Target, 6,7-dimethyl-8-ribityllumazine synthase from Pseudomonadota: MKKKILIISSSFYKDLEKNLLTSALKEIDKKLFDVNHFSVSGAYEIPQLLNILLKDKKYAFCIALGCIIKGETPHFDIISQSVSDKLLEISIKYNVPVSNGILNCNNFKQAEVRSDPKLKNKGGEAVLAALSVYNSIYKLK

Starting minibinder: DAEREEIRQRLLRRGRLYLEEVRRIAEEDPEEGRELFAARSASFAEDAREYGFSPAEIEAMLREILQ

In silico complex, binder last:
Amino acid sequence: MKKKILIISSSFYKDLEKNLLTSALKEIDKKLFDVNHFSVSGAYEIPQLLNILLKDKKYAFCIALGCIIKGETPHFDIISQSVSDKLLEISIKYNVPVSNGILNCNNFKQAEVRSDPKLKNKGGEAVLAALSVYNSIYKLK
Amino acid sequence: DAEREEIRQRLLRRGRLYLEEVRRIAEEDPEEGRELFAARSASFAEDAREYGFSPAEIEAMLREILQ
């Protein structure tokens, strides 16, 4: 029976969401894992849905994907920090790896480069980071 | 060059991480483990070939993963 992976992505920037999701899915071996994907309207909603889902469901690891761009988001620093802190808090609360693939960028061009699977592949890197923690947890069992 | 080496290191890291999962499965079901290992090796080789790595380079990378 294949273990499940959770991906929650923000659709606030739809082209960037597509890039990040494509990058993440390319790094997932679907012979080993099934993917449950949910899309939310903004990065702030990702921790909220994550906590709700983890109450009733078990995942091998979880990936948060999104983008927050400075100058387009009032209180950029506060929102970026709040989301990051809550993702870590939820990961500890439920003892499940949660990788933060939410890009905090200075401008749209930086976000495009970081999200592109052929360039910086940050969605894929988030998957590999979560898989690394998952492997470490399994070794302790 | 630098880009090619970055891609190579990404493939190696991915390969090592997934080999750990395959080995874990093999502890409980050796036949399934062997089938998954063969499938993972074939998938790795195809991915590396698409990035332009030669058969000799691919073989060397697979040996690195198994170390």

Every structure and outcome here came from computer prediction, not from a laboratory assay.

## Mutant 1

The binder was changed from E to Y at position 21 and L to A at position 36. E21, in helix 1, had hydrogen-bonded to target Y134, and L36, in helix 2, had rested against target L32. The modelled interaction got stronger, and this mutant became the baseline. Y21 packed against target L32, F33 and Y134, while A36 only grazed L32. An aromatic ring plausibly suited this hydrophobic patch better than a carboxylate, though the two mutations were not tested apart.

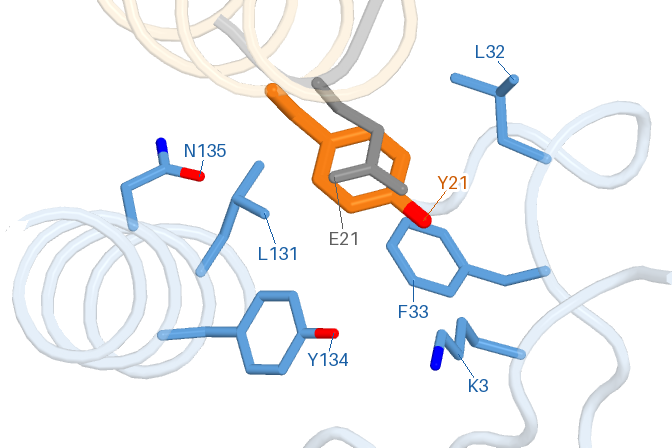
E to Y at position 21 near target L32, F33 and Y134, with the old side chain gray, the new one orange and target residues blue. Throughout, dashed lines are the polar contacts of just the one model drawn; a bond that most other predictions lack is treated as absent in the text.

## Mutant 2

Two helix 1 residues changed: E to T at position 27 and E to S at position 28. Binder E27 had no steady contact, whereas E28 hydrogen-bonded to target Y138. The modelled interaction became much weaker, so the baseline stayed. Neither new residue engaged the target, the pose shifted, and binder R10 and R14 lost their hydrogen bonds to the target backbone. Serine was probably too short to reach Y138.

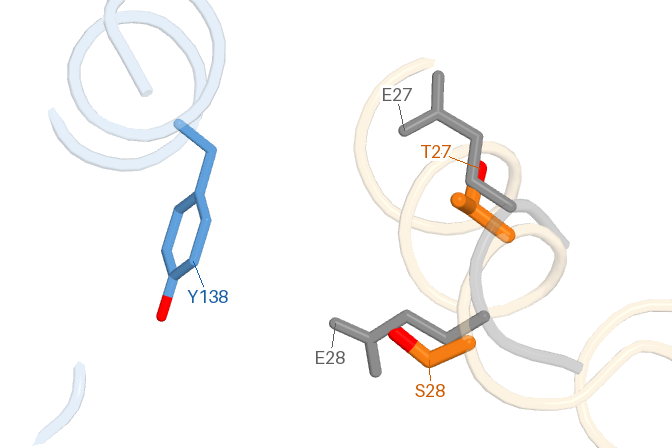
E to S at position 28 and E to T at position 27, with target Y138.

## Mutant 3

This mutant combined R to F at position 14 with Y to H at position 18. R14 had formed a salt bridge with target E27 and hydrogen-bonded to the K26 backbone. Y18 had hydrogen-bonded to the backbone of target E27 and D29 while packing against L32, F33 and L131. A far weaker modelled interaction ruled the pair out. No reliable pose emerged, perhaps because phenylalanine could not replace arginine's polar contacts and histidine lacked tyrosine's reach.

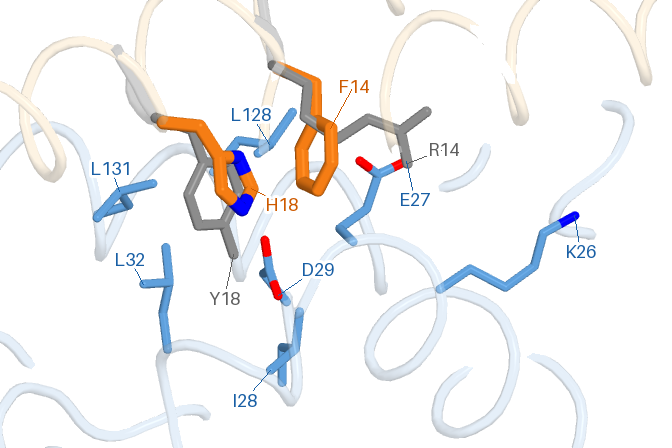
Y to H at position 18 and R to F at position 14, overlaid on the baseline pose near target K26, E27, D29 and L131.

## Mutant 4

The mutations were E to K at position 20 and Y to M at position 51. E20 had lain against target N135 and paired with K139, while Y51, in helix 2, brushed target K26. The modelled interaction was essentially unchanged, and the baseline was kept. K20 still touched N135 but put a positive charge near K139, and M51 made no steady contact. Tolerance of the charge reversal suggested that this salt bridge contributed little.

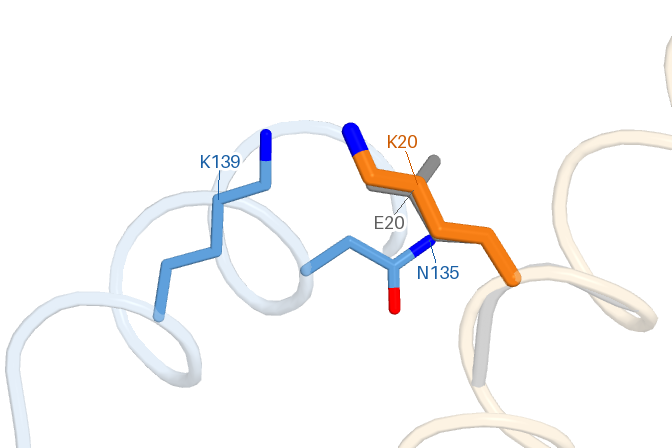
E to K at position 20, with target N135 and K139.

## Mutant 5

Next came E to D at position 20 and A to K at position 36. E20 had contacted target N135 and K139, and A36 had made slight contact with target L32. The modelled interaction weakened sharply, and both mutations were dropped. The binder could not be placed with confidence. Aspartate may have destabilized helix 1, or lysine may have fitted poorly beside hydrophobic L32.

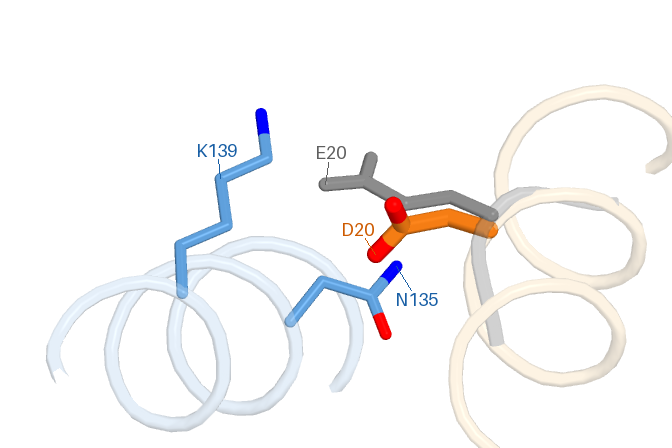
E to D at position 20, overlaid on the baseline pose beside target N135 and K139.

## Mutant 6

Helix 1 took three mutations: R to M at position 14, Y to F at position 18 and E to D at position 20. R14 and Y18 had bonded to the target backbone around K26, E27 and D29, and E20 had paired with target K139. The result was a much weaker modelled interaction, leaving the baseline in place. The pose was uncertain. Methionine and phenylalanine offered similar bulk without the guanidinium and hydroxyl groups, a likely cost, although D20 could also have contributed.

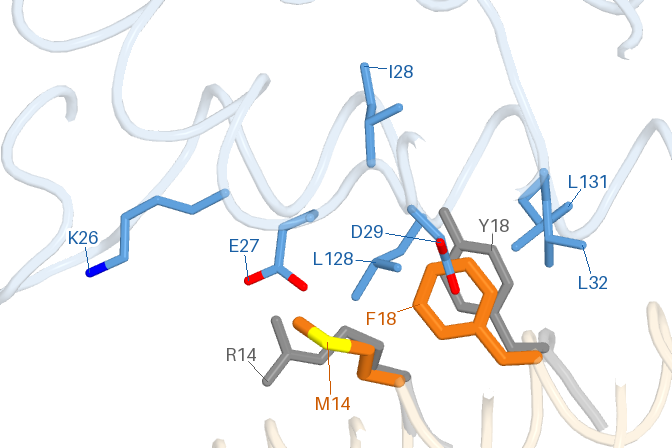
Y to F at position 18 and R to M at position 14, overlaid on the baseline pose near target K26, E27, D29 and L128.

## Mutant 7

Here the mutations were Y to L at position 18 and R to T at position 40. Y18 had linked the target backbone at E27 and D29 to the hydrophobic patch, and R40, in helix 2, had paired with target D29 and touched L32. The modelled interaction got weaker, and the mutant was set aside. L18 packed only against L131, and T40 scarcely reached D29 or L32. Losing tyrosine's hydrogen bonds and broad packing seemed the likelier cause.

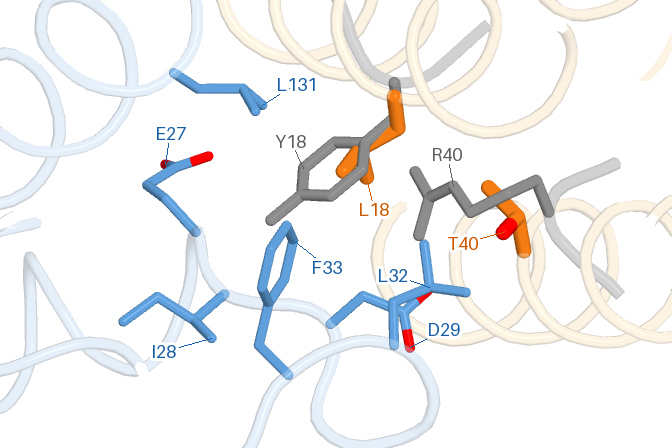
Y to L at position 18 and R to T at position 40, with target E27, D29, L32, F33 and L131.

## Mutant 8

Two aliphatic residues were shortened, L to V at position 17 and I to V at position 25. L17 had packed against target L128, L131 and S132, while I25 skimmed target L32. This strengthened the modelled interaction and set a new baseline. V17 kept the same partners, and V25 lightly touched target Y138. Binder Y21 gained packing on target L131 and binder E28 on Y138, while E20 lost its salt bridge. Helix 1 may have settled differently, but the contacts did not clearly explain the gain.

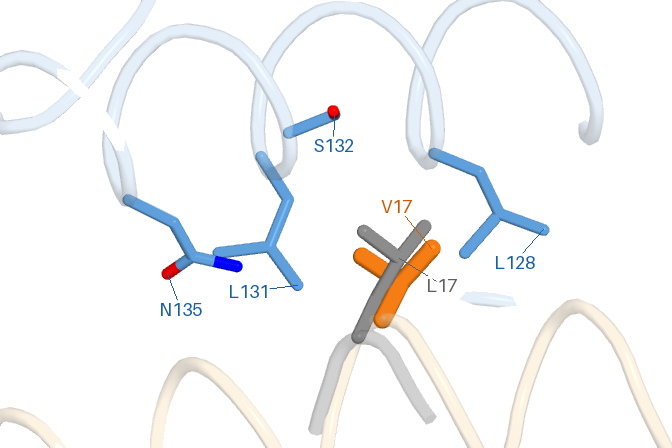
L to V at position 17, with target L128, L131, S132 and N135.

## Mutant 9

This mutant paired R to L at position 13 with Y to R at position 18. R13 had lain against target L128, and Y18 had contacted both the loop around target D29 and the nearby hydrophobic residues. The modelled interaction was far weaker, so neither mutation was carried forward. No dependable pose was found. Arginine can donate hydrogen bonds, but its flexible, charged side chain was probably a poor substitute for a ring among L32, F33 and L131.

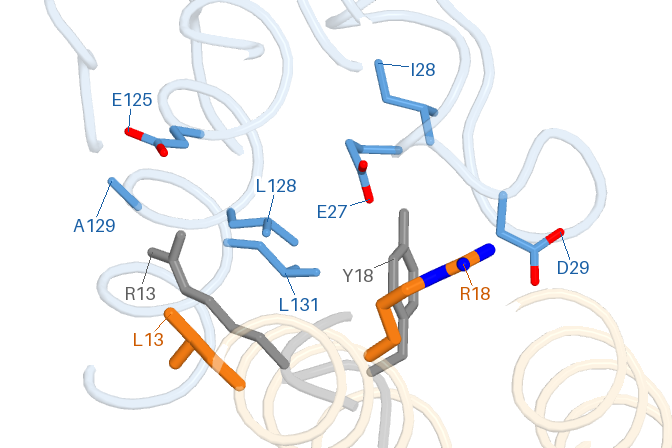
Y to R at position 18 and R to L at position 13, with target E27, D29, E125, L128 and L131.

## Mutant 10

The mutations were Y to F at position 18, E to A at position 28 and R to I at position 40. Y18 had hydrogen-bonded to the target backbone, E28 had bonded to target Y138, and R40 had paired with target D29. The baseline stood, as the modelled interaction fell steeply. The prediction gave no trustworthy placement. Each mutation removed a polar group used at the interface, so the loss could not be assigned to any one.

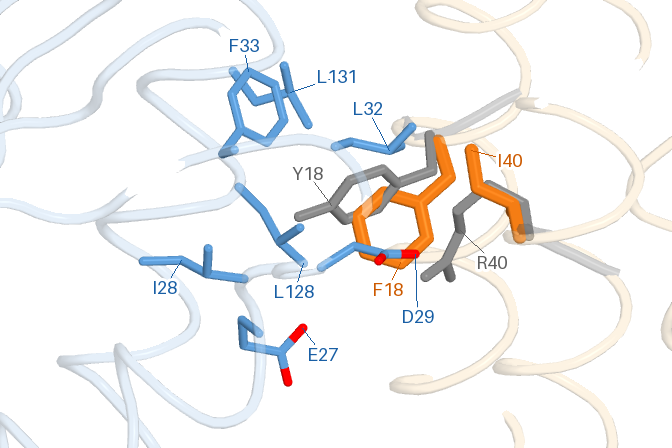
Y to F at position 18 and R to I at position 40, overlaid on the baseline pose near target E27, D29, L32 and F33.

## Mutant 11

This mutant carried V to L at position 17, R to N at position 24 and A to E at position 42. V17 had packed against target L128, L131 and S132. R24 had bonded to the target N135 backbone and lain against Y138 and K139, and A42 had no steady contact. A stronger modelled interaction made this the baseline.

L17 kept valine's partners. N24 retained the N135 bond and Y138 packing without placing a positive charge beside K139. In helix 2, both E42 and the existing E46 formed salt bridges with target K31. Better charge matching was a plausible explanation, since both leucine and valine at position 17 had now appeared in improved mutants.

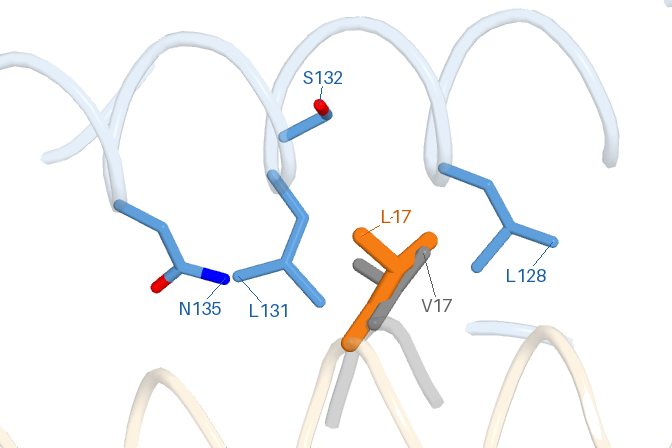
V to L at position 17, with target L128, L131, S132 and N135.

## Mutant 12

Helix 1 was changed from Y to L at position 18 and E to Y at position 20. Y18 had held the target backbone at E27 and D29, while E20 by now only packed against target N135. The modelled interaction became much weaker, and the pair was discarded. The binder's position was unresolved. Leucine again presumably failed to replace Y18, and a bulky ring at position 20 may have added to the loss.

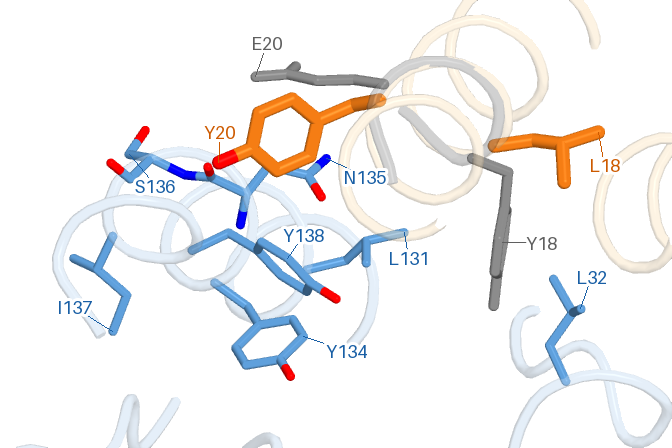
Y to L at position 18 and E to Y at position 20, overlaid on the baseline pose near target L32, L131, Y134 and N135.

## Mutant 13

Both mutations lay in helix 2: R to K at position 40 and S to V at position 43. R40 had formed a salt bridge with target D29, and S43 had hydrogen-bonded to the same residue. With a far weaker modelled interaction, this mutant did not replace the baseline. It yielded no credible pose. Lysine preserved the charge, so suspicion fell more on valine, which would have put a branched, nonpolar group beside the D29 carboxylate.

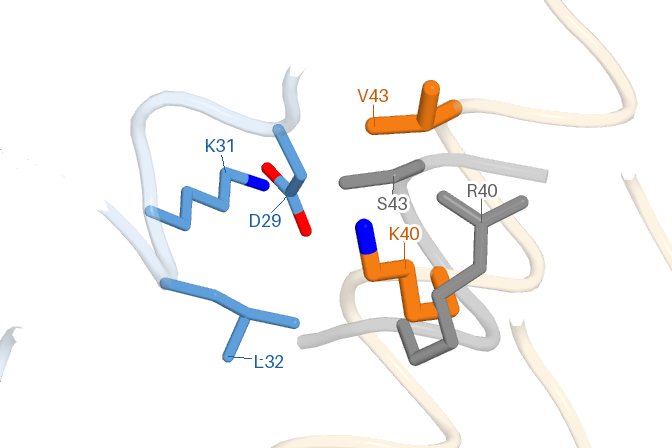
R to K at position 40 and S to V at position 43, with target D29, K31 and L32.

## Mutant 14

The binder took E to M at position 6 and R to S at position 40. E6 had no steady target contact, and R40 had paired with target D29. The modelled interaction got stronger, and both mutations entered the baseline. M6 made no steady contact either, and S40 only brushed D29 and L32. The contacts did not account for the improvement, but they showed that the R40 salt bridge was dispensable in this design.

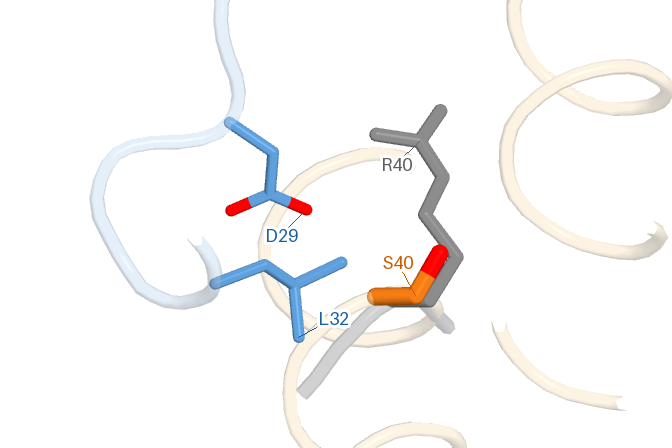
R to S at position 40, with target D29 and L32.

## Mutant 15

This mutant combined R to M at position 14 with E to G at position 42. R14 had contacted target K26, E27 and L128, and E42 had packed against target K31. The modelled interaction weakened greatly, and the baseline was retained. No convincing pose remained. Methionine could not supply arginine's salt bridge or backbone hydrogen bond, and glycine may also have loosened helix 2.

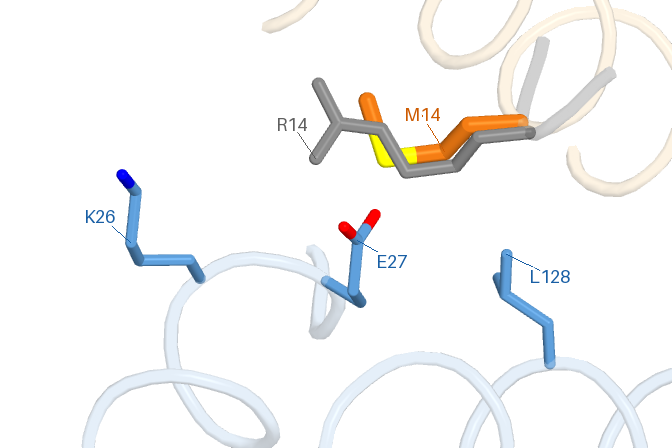
R to M at position 14, overlaid on the baseline pose beside target K26, E27 and L128.

## Mutant 16

The mutations were R to N at position 13 and E to D at position 42. R13 had paired with target E125 and packed against L128, while E42 lay against target K31. The modelled interaction held about level, so the baseline stayed. N13 and D42 only grazed L128 and K31, respectively, suggesting that the original contacts at these positions were secondary.

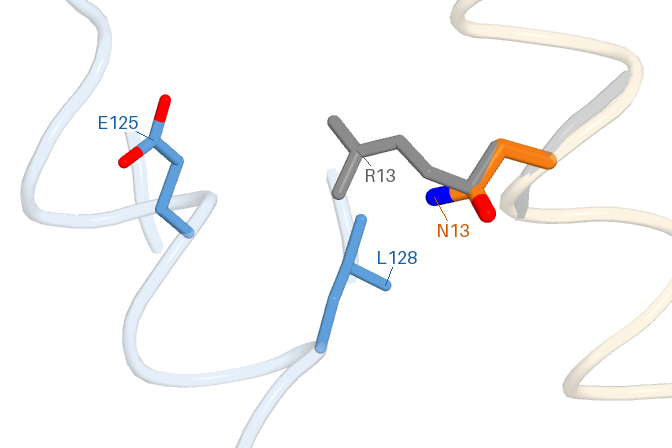
R to N at position 13, with target E125 and L128.

## The design and the target's preferences

The best design was mutant 14: DAEREMIRQRLLRRGRLYLEYVRNVAEEDPEEGREAFAASSESFAEDAREYGFSPAEIEAMLREILQ

Its modelled interaction was far stronger than the starting design's, and its interface was predicted with confidence. It carried E to M at position 6, E to Y at 21, R to N at 24, I to V at 25, L to A at 36, R to S at 40 and A to E at 42.

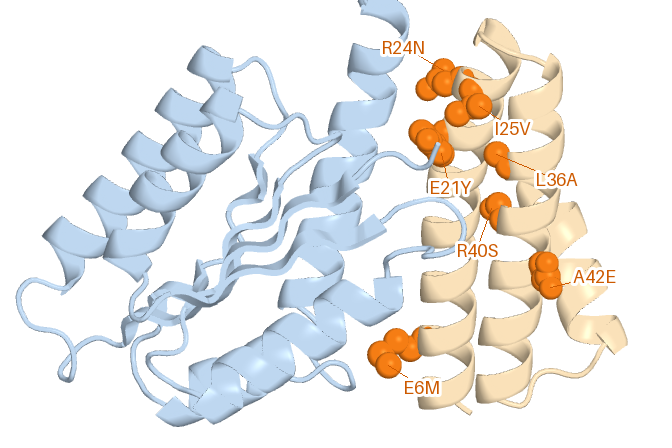
The whole final complex, with the target pale blue, the binder pale orange and side chains that differ from the start as orange spheres.

The predictions favored a helix 1 that combined hydrophobic packing with hydrogen bonds to the target backbone. Binder Y18 did both, at target E27, D29, L32, F33 and L131, and binder R14 engaged target K26, E27 and L128. Every mutant replacing either residue fared worse, although each carried other mutations too. Position 17 accepted leucine or valine against target L128 and L131, and tyrosine suited position 21 beside L32, F33 and Y134.

Around that core, the predictions favored neutral, polar N24 near target N135 and K139, E28 reaching target Y138, small polar S43 at target D29, and acidic residues at 42 and 46 facing target K31. Salt bridges from binder positions 13, 20 and 40 appeared optional. The changes to avoid were replacing R14 or Y18 and, on less direct evidence, shortening E28, making position 43 hydrophobic, or introducing D or Y at 20, K at 36 or G at 42.